Interviewer: The target is the iron donor protein CyaY from Pseudomonadota: MSENNFDLIAENAIQAIMDKMENAEGAEDMELDLINGVLQAGFEDGSKIIINKQSPARQIWLASPLGPAHFSFDAESQSWRDDRSGEVLERVLERAMSQKLGTTIRLD

The starting binder is an antibody Fv, numbered sequentially along each chain: VH: EVQLVESGGGLVQPGGSLRLSCVASGFTFSDNSMNWVRQAPGKGLEWLSYINSSGSNTYYADSVKGRFTISRDNAKNSMYLQMNSLRAEDTAVYYCVRGYRLRVGDITFETFDSWGQGTLVTVSS VL: DIVMTQSPLSLPVTPGEPASISCRSSQSLLYFGYSFLDWYLQKPGQSPQLLIYLASNRFSGVPDRFSGSGSGTDFTLKISRVEAEDVGVYYCMQLVPWYTFGQGTRLEIK

Predicted starting complex, target first:
Amino acid sequence: MSENNFDLIAENAIQAIMDKMENAEGAEDMELDLINGVLQAGFEDGSKIIINKQSPARQIWLASPLGPAHFSFDAESQSWRDDRSGEVLERVLERAMSQKLGTTIRLD
Amino acid sequence: EVQLVESGGGLVQPGGSLRLSCVASGFTFSDNSMNWVRQAPGKGLEWLSYINSSGSNTYYADSVKGRFTISRDNAKNSMYLQMNSLRAEDTAVYYCVRGYRLRVGDITFETFDSWGQGTLVTVSS
Amino acid sequence: DIVMTQSPLSLPVTPGEPASISCRSSQSLLYFGYSFLDWYLQKPGQSPQLLIYLASNRFSGVPDRFSGSGSGTDFTLKISRVEAEDVGVYYCMQLVPWYTFGQGTRLEIK
Repeated sequence: MSENNFDLIAENAIQAIMDKMENAEGAEDMELDLINGVLQAGFEDGSKIIINKQSPARQIWLASPLGPAHFSFDAESQSWRDDRSGEVLERVLERAMSQKLGTTIRLD
Repeated sequence: EVQLVESGGGLVQPGGSLRLSCVASGFTFSDNSMNWVRQAPGKGLEWLSYINSSGSNTYYADSVKGRFTISRDNAKNSMYLQMNSLRAEDTAVYYCVRGYRLRVGDITFETFDSWGQGTLVTVSS
Repeated sequence: DIVMTQSPLSLPVTPGEPASISCRSSQSLLYFGYSFLDWYLQKPGQSPQLLIYLASNRFSGVPDRFSGSGSGTDFTLKISRVEAEDVGVYYCMQLVPWYTFGQGTRLEIK
């Protein structure tokens, strides 16, 4: 599965994100699956949030109804940050989940 | 016993091309990623390129990107480095290196456990 | 990308005495509680060999007089009692994102 240390790092980060999403208060109507390194969150209206690694770019990519976001690891903050806005991955994900679930979601 | 044997080094003029080979034995070659690392005479080590176990993914250091191409033939237990547009600063011993998977606690990661003896490339007029 | 800086670059030692080599990375190498840092030894006329992986783990066959410590950005390789066979150049290497080596520390018997 993991073949290089970036793949290891990204896959473990995605697993950690999945764990946070599973434990999020207020997310009971979300269906969550991690299959072959692709994390999917499904909602009642058929929309999805998809998170996967992009090893050639050394990034984690998020697709949601809010649009695509591409995150690079920032070693100083120890967080994955949007390459355009600098926003932390968990904050973007919270916003997307909160919109779909109609309540404020926290992933910390 | 794991063995990695490089070949194909030699003298070449600037702008020339050379193809290095590495033949592996003593392990299941198709299960491991492979790397090229070079060392200029009297200098330190420089990682150049990575290829995953299937050969589907490759990565390059900026110093060689666009000029060097890594490849592998798992049926022949062999890895290659095609070097084009060679420059004097490419003069070095080139090592074939295995990416070896180790488990520590809850993670598996790769390290460079096995190195060939190297093959010398000299780029000179 | 990530710059690895070793000190000293030259380390003359008396046999039987301890030695200490420092390695500093320009960015933290800490992921999941592990520091992605290896140490290698290149003996005269030989290829590099793995000594320590993930900052502190001795590779198979490496004598216990070698130890690695540190976390994040600052790492140390120690030899508790230097032997003649320990002569060579020591390199640290970061494993994340892609591999970069320190400049090397030449350990010599004086």

Where do they meet?

Designer: The heavy chain mainly engages the target's N-terminal stretch, Ser2 to Asn5. The light chain lies against helix residues Asn5 and Ile9 and strand residues Arg58 and Phe73. All structures and binding effects here come from computation, not experiment.

Interviewer: Would heavy Y59T + light Y31L be worth keeping?

Designer: No, predicted binding declines. Heavy Tyr59 rests on target Pro56, and light Tyr31 on Ile9 and Phe73. Losing those broad rings may cost packing, but the mutant has no reliable pose to confirm it.

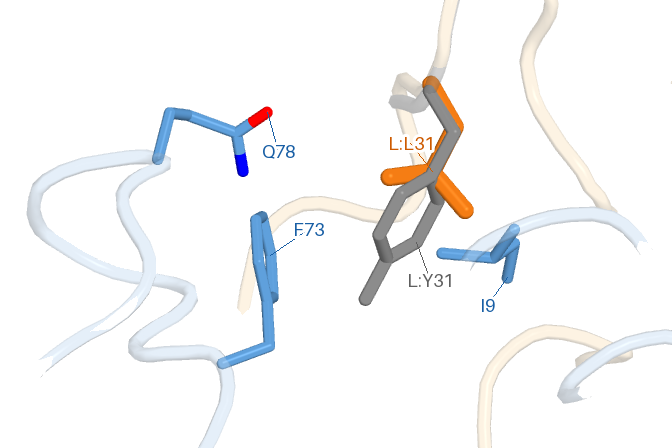
Light Y31L, overlaid on the earlier pose near Ile9, Phe73 and Gln78, with the old side chain gray, the new orange and target residues blue. Here and below, any dashes link polar atoms that lie close in one sampled model; the discussion ignores those that don't recur across predictions.

Interviewer: Does heavy T111L + light L95N help or harm?

Designer: It harms predicted binding. Heavy Thr111 has no consistent target contact, and light Leu95 only grazes target Asn5. The mutant's placement is uncertain, and these sparse contacts don't explain the loss.

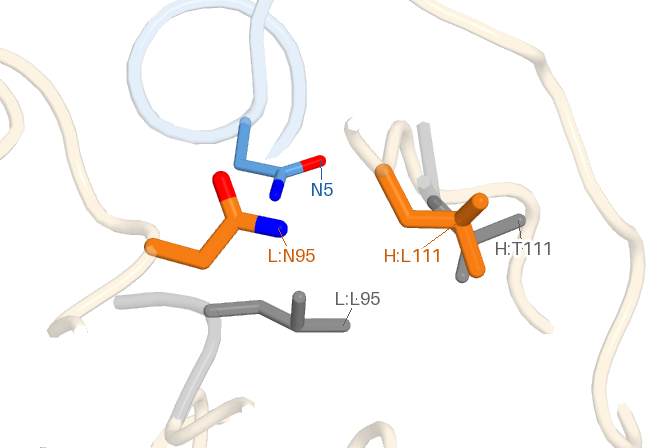
Light L95N and heavy T111L, with target Asn5.

Interviewer: What is the net effect of heavy I107M + light Y31Q?

Designer: A predicted loss, with no dependable pose. Heavy Ile107 merely brushes target Asn12, so I suspect light 31 more: polar glutamine seems a poor substitute for a ring against Ile9 and Phe73.

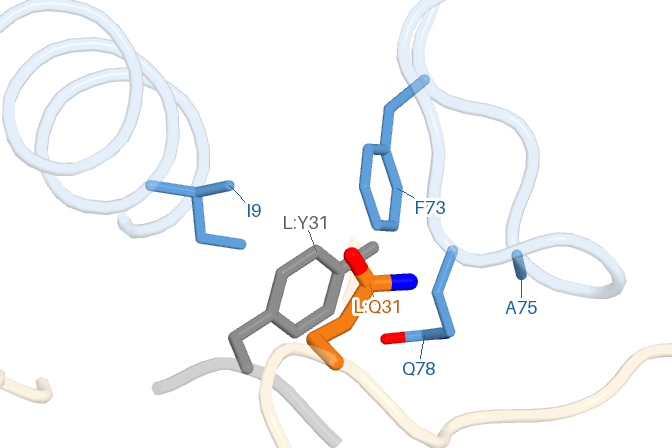
Light Y31Q near target Ile9, Phe73, Ala75 and Gln78.

Interviewer: Would heavy Y59V + heavy I107V tighten or loosen the grip?

Designer: Loosen it, the model says, and the pose is again unresolved. Both side chains shrink. Valine may not reach target Pro56 as Tyr59 does, though neither mutation is tested alone.

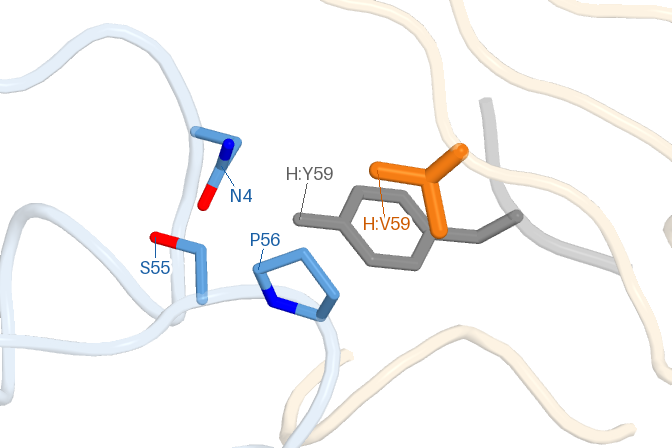
Heavy Y59V near target Asn4, Ser55 and Pro56.

Interviewer: Is heavy F109N + light Y99L worth adopting?

Designer: No, computed binding falls. Both original rings skim target Asn5, and heavy Phe109 also skims Leu8. They might support the binder's loops, but without a trustworthy pose that is conjecture.

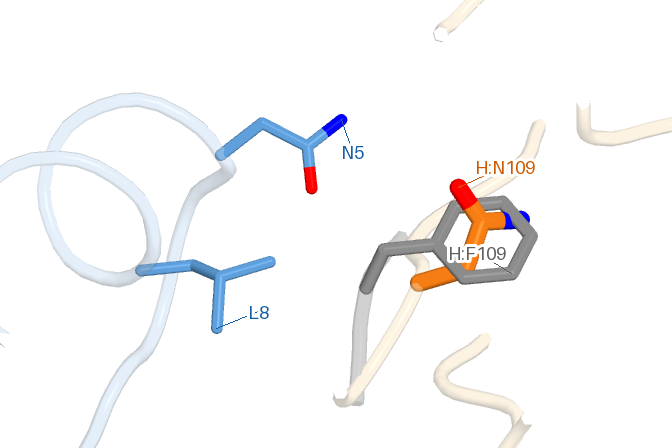
Heavy F109N, overlaid on the earlier pose beside target Asn5 and Leu8.

Interviewer: Tell me plainly, does heavy N52Y + light L30Y help or harm?

Designer: Neither, really, in the prediction. Heavy Tyr52 keeps the packing on target Glu3 and adds a hydrogen bond to Asp7, while light Tyr30 makes only glancing contacts. However, heavy Glu110 now sits near the like-charged Glu3, and light Trp98 loses Asn4. Gains and costs may cancel, and the starting design stays.

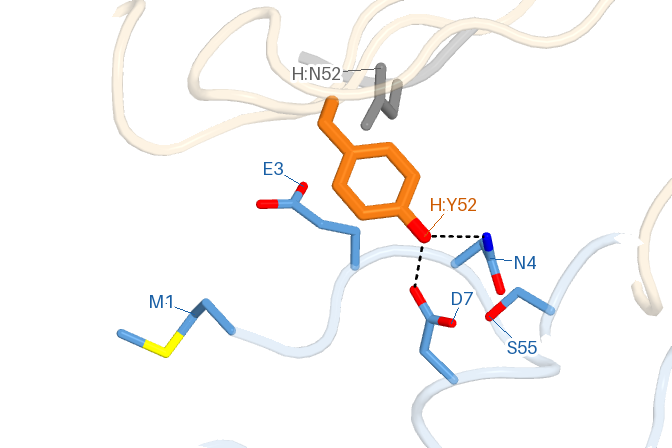
Heavy N52Y near target Met1, Glu3, Asn4, Asp7 and Ser55.

Interviewer: What does light L30M + light F36Y do on balance?

Designer: It gives a predicted net gain and becomes the best design so far. Where Leu30 grazes target Gln78, Met30 packs against it and hydrogen-bonds through its backbone. Tyr36 keeps the old ring's contact with Asn5 and adds Ile9, although light Phe32 loses Ile9. Light Pro97 also gains a backbone hydrogen bond to Arg58. Either mutation could be responsible.

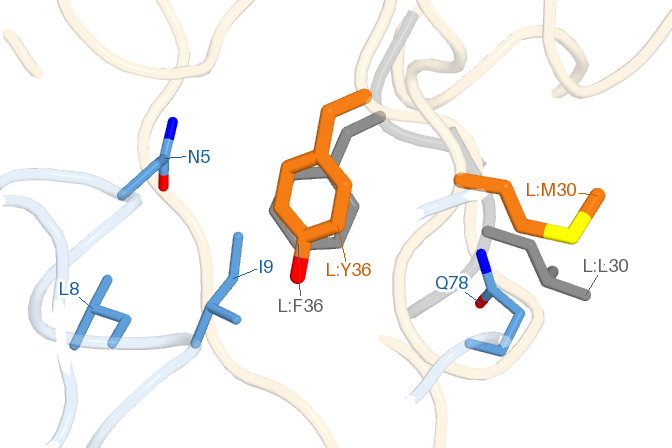
Light F36Y and light L30M, with target Asn5, Leu8, Ile9 and Gln78.

Interviewer: Does heavy T108Y + light Y31F make the hold tighter or looser?

Designer: Looser, by prediction, so both are set aside. Heavy 108 barely reaches target Leu8 and Asn12 with either side chain, and light Phe31 covers Ile9 and Phe73 as tyrosine does. Light Phe32 trades Phe73 for Ile9 and Asn12, but the contacts offer no clear cause.

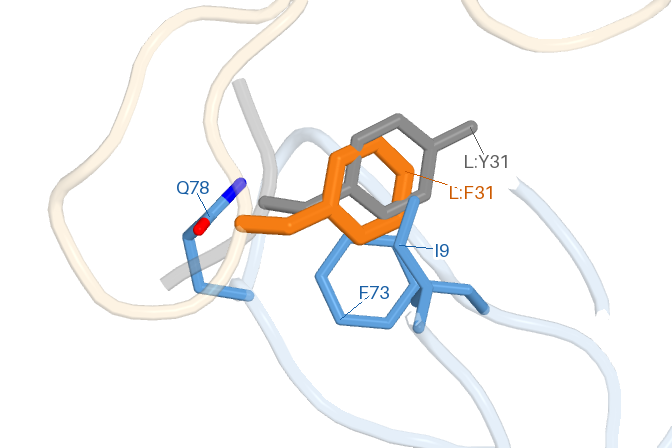
Light Y31F beside target Ile9, Phe73 and Gln78.

Interviewer: Would you keep light Y31F + light P97Y?

Designer: Yes, predicted binding improves greatly, making this the best design so far. Phe31 stays on target Ile9 and Phe73. Pro97 packs on Asn4, Asn5 and Phe6 and hydrogen-bonds to Arg58 through its backbone; Tyr97 instead packs against Arg58, a natural partner for an aromatic ring.

New hydrogen bonds join light Gln27 to Arg58, the light Gly33 backbone to Gln78, and the backbones of light Val96 and target Phe6. Meanwhile heavy Tyr50 loses Asn4, and heavy Ser53 loses a hydrogen bond to Glu3. Replacing rigid proline may let the loop settle differently, though neither mutation is isolated.

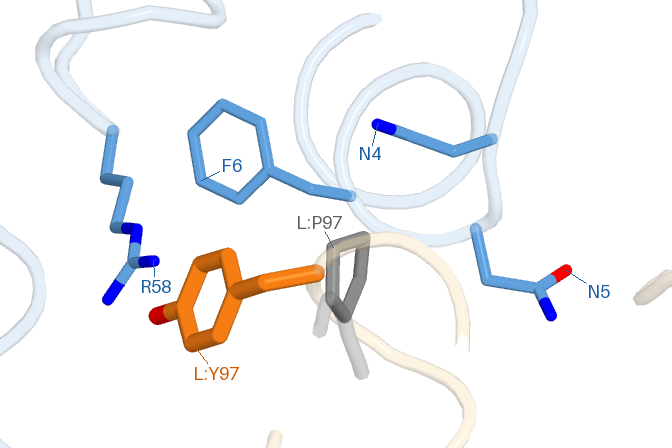
Light P97Y near target Asn4, Asn5, Phe6 and Arg58.

Interviewer: Is light M30L a help or a harm?

Designer: A predicted help, so the original leucine returns in the best design so far. Met30 by now only brushes target Phe73 and Gln78. Leu30 packs on Gln78 and makes a backbone hydrogen bond to it, while light Gly33 loses its own. Since leucine only grazes Gln78 in the starting design, its fit probably depends on the surrounding residues.

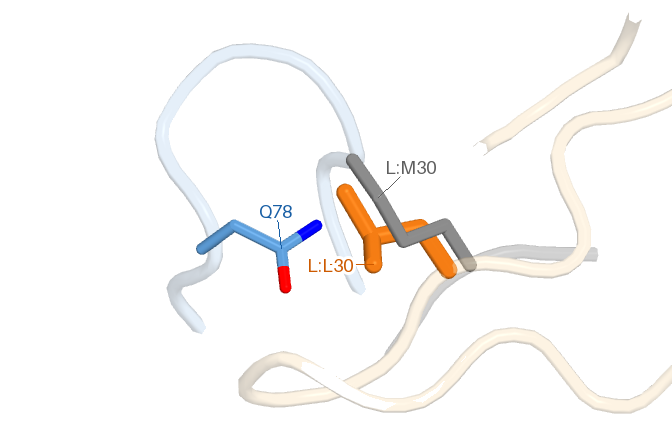
Light M30L beside target Gln78.

Interviewer: What is the overall effect of light F31L + light Y97R?

Designer: A large predicted loss, with no credible pose. The mutations remove one ring from target Ile9 and Phe73 and another from Phe6 and Arg58. Arginine at 97 could also repel Arg58.

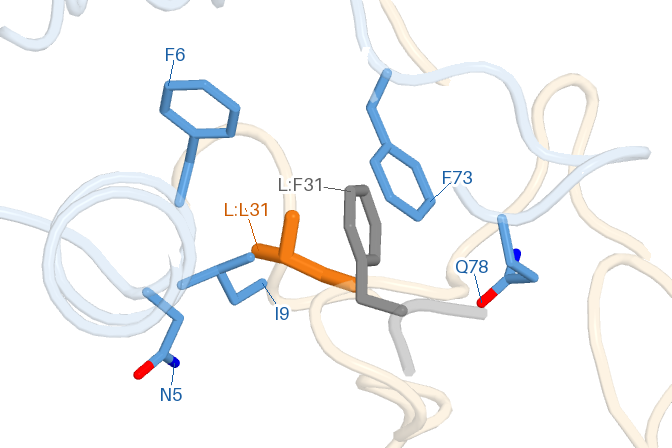
Light F31L, overlaid on the earlier pose near target Asn5, Phe6, Ile9, Phe73 and Gln78.

Interviewer: Would light F32Y + light L95F tighten or loosen binding?

Designer: The model has it loosening. Tyr32 retains the contacts with target Phe73 and Gln78, adds packing on Ile9 and hydrogen-bonds to Trp80. Phe95 preserves the backbone hydrogen bond to Asn5. The contacts don't explain the decline, a reminder that more contacts need not mean a better design.

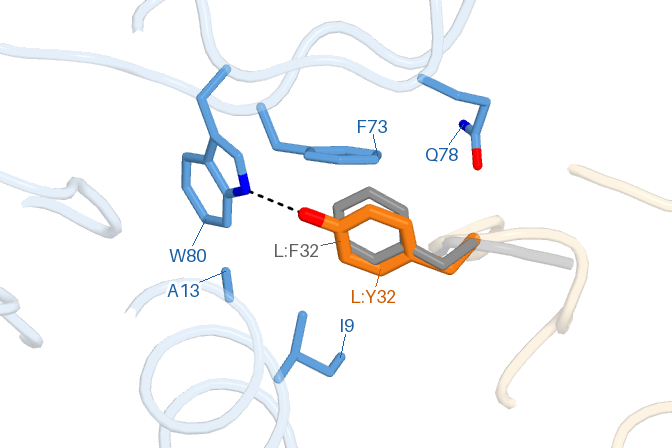
Light F32Y near target Ile9, Ala13, Phe73, Gln78 and Trp80.

Interviewer: Does heavy I107D + light Y97L deserve a place?

Designer: No, predicted binding drops sharply, and no firm pose emerges. Heavy Ile107 has no lasting target contact, whereas light Tyr97 packs on Phe6 and Arg58. Both mutants that replace Tyr97 fare much worse, suggesting that its ring matters, although adding aspartate against an acidic target could also hurt.

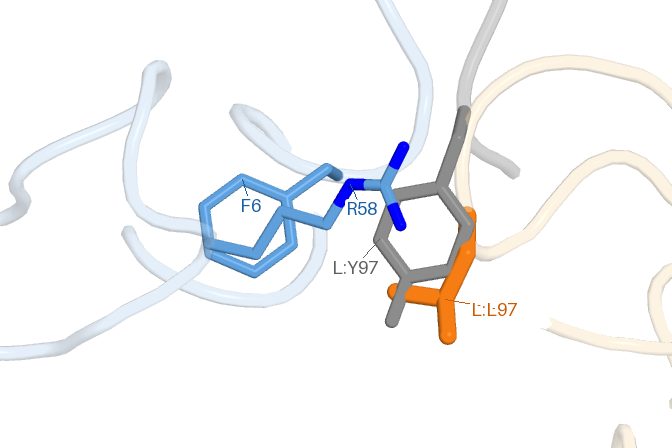
Light Y97L beside target Phe6 and Arg58.

Interviewer: Does heavy Y50W help or harm?

Designer: Neither, as modelled, so tyrosine stays. Tyr50 packs on target Glu3 and hydrogen-bonds to its backbone; Trp50 keeps only the packing. Perhaps that bond contributes little, or the larger ring compensates.

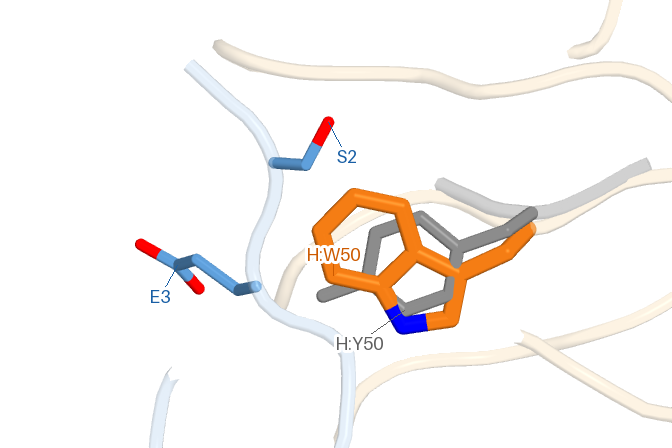
Heavy Y50W beside target Ser2 and Glu3.

Interviewer: What is the net result of heavy N52W?

Designer: A computed loss. Asn52 now barely meets target Met1, while Trp52 spreads across Met1, Ser2 and Glu3 and hydrogen-bonds to the Ser2 backbone. But light Trp98 loses Glu3. Contacts with a probably flexible chain end may not repay that disruption.

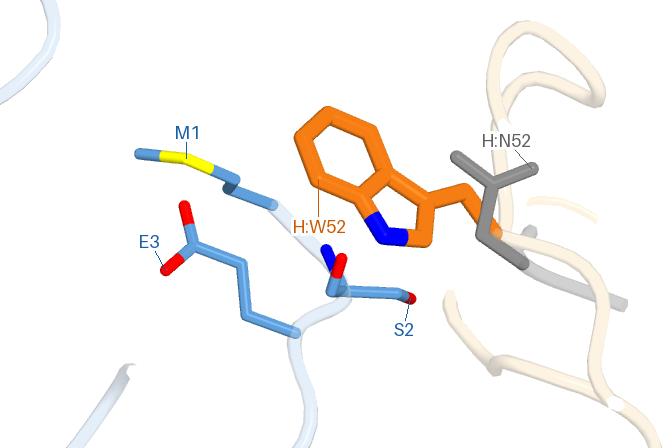
Heavy N52W beside target Met1, Ser2 and Glu3.

Interviewer: Would light F32W + light G33R firm up or relax the grip?

Designer: Relax it, in the prediction. Trp32 only skims target Phe73 and Gln78, giving up Phe32's packing and backbone hydrogen bond. Arg33, like glycine, hardly engages Gln78. Light Leu30 shifts from Gln78 to Ala75, and light Phe31 gains Phe6 and Trp80 while Tyr97 loses Phe6. The extra bulk may unsettle the loop.

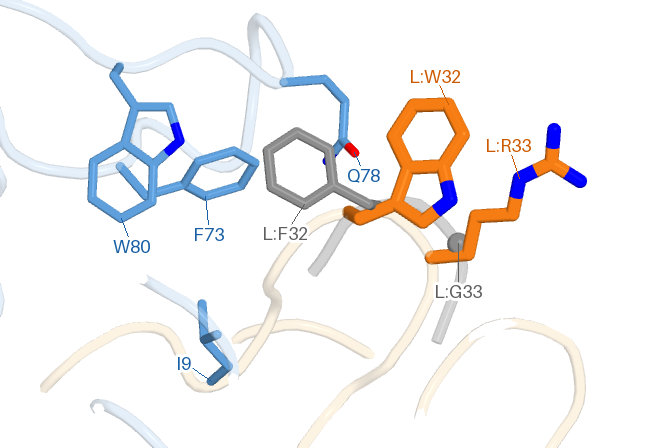
Light F32W and light G33R, with target Ile9, Phe73, Gln78 and Trp80.

Interviewer: Which design comes out best overall?

Designer: The one with light Y31F + light F36Y + light P97Y and an unchanged heavy chain. It has a confidently modelled interface and is predicted to bind far better than the start: VH: EVQLVESGGGLVQPGGSLRLSCVASGFTFSDNSMNWVRQAPGKGLEWLSYINSSGSNTYYADSVKGRFTISRDNAKNSMYLQMNSLRAEDTAVYYCVRGYRLRVGDITFETFDSWGQGTLVTVSS VL: DIVMTQSPLSLPVTPGEPASISCRSSQSLLFFGYSYLDWYLQKPGQSPQLLIYLASNRFSGVPDRFSGSGSGTDFTLKISRVEAEDVGVYYCMQLVYWYTFGQGTRLEIK

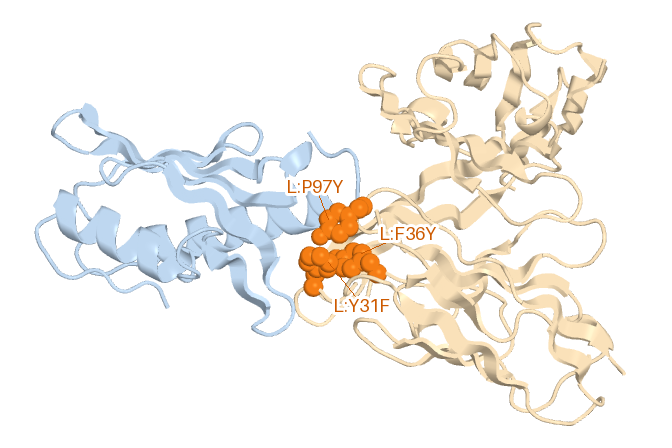
The final complex, with the target pale blue, the binder pale orange and side chains that differ from the start as orange spheres.

Interviewer: So what does this target want from a binder?

Designer: The predictions favor light-chain aromatics across its helix and strands: Phe31 on target Ile9 and Phe73, Phe32 on Phe73, Tyr36 on Asn5 and Ile9, and Tyr97 on Phe6 and Arg58. At light 30 they prefer leucine to methionine in this setting.

They also favor backbone hydrogen bonds, from light Leu30 and Phe32 to target Gln78, light Leu95 and heavy Glu110 to Asn5, and light Val96 to Phe6. Light Trp98 and heavy Tyr50 cover Glu3, with tryptophan tolerated at heavy 50, and heavy Arg101 packs on Leu8.

They argue against tryptophan at heavy 52 and, on the less certain evidence of paired mutations, against losing the rings at light 31, light 97 or heavy 59, or adding bulk at light 32.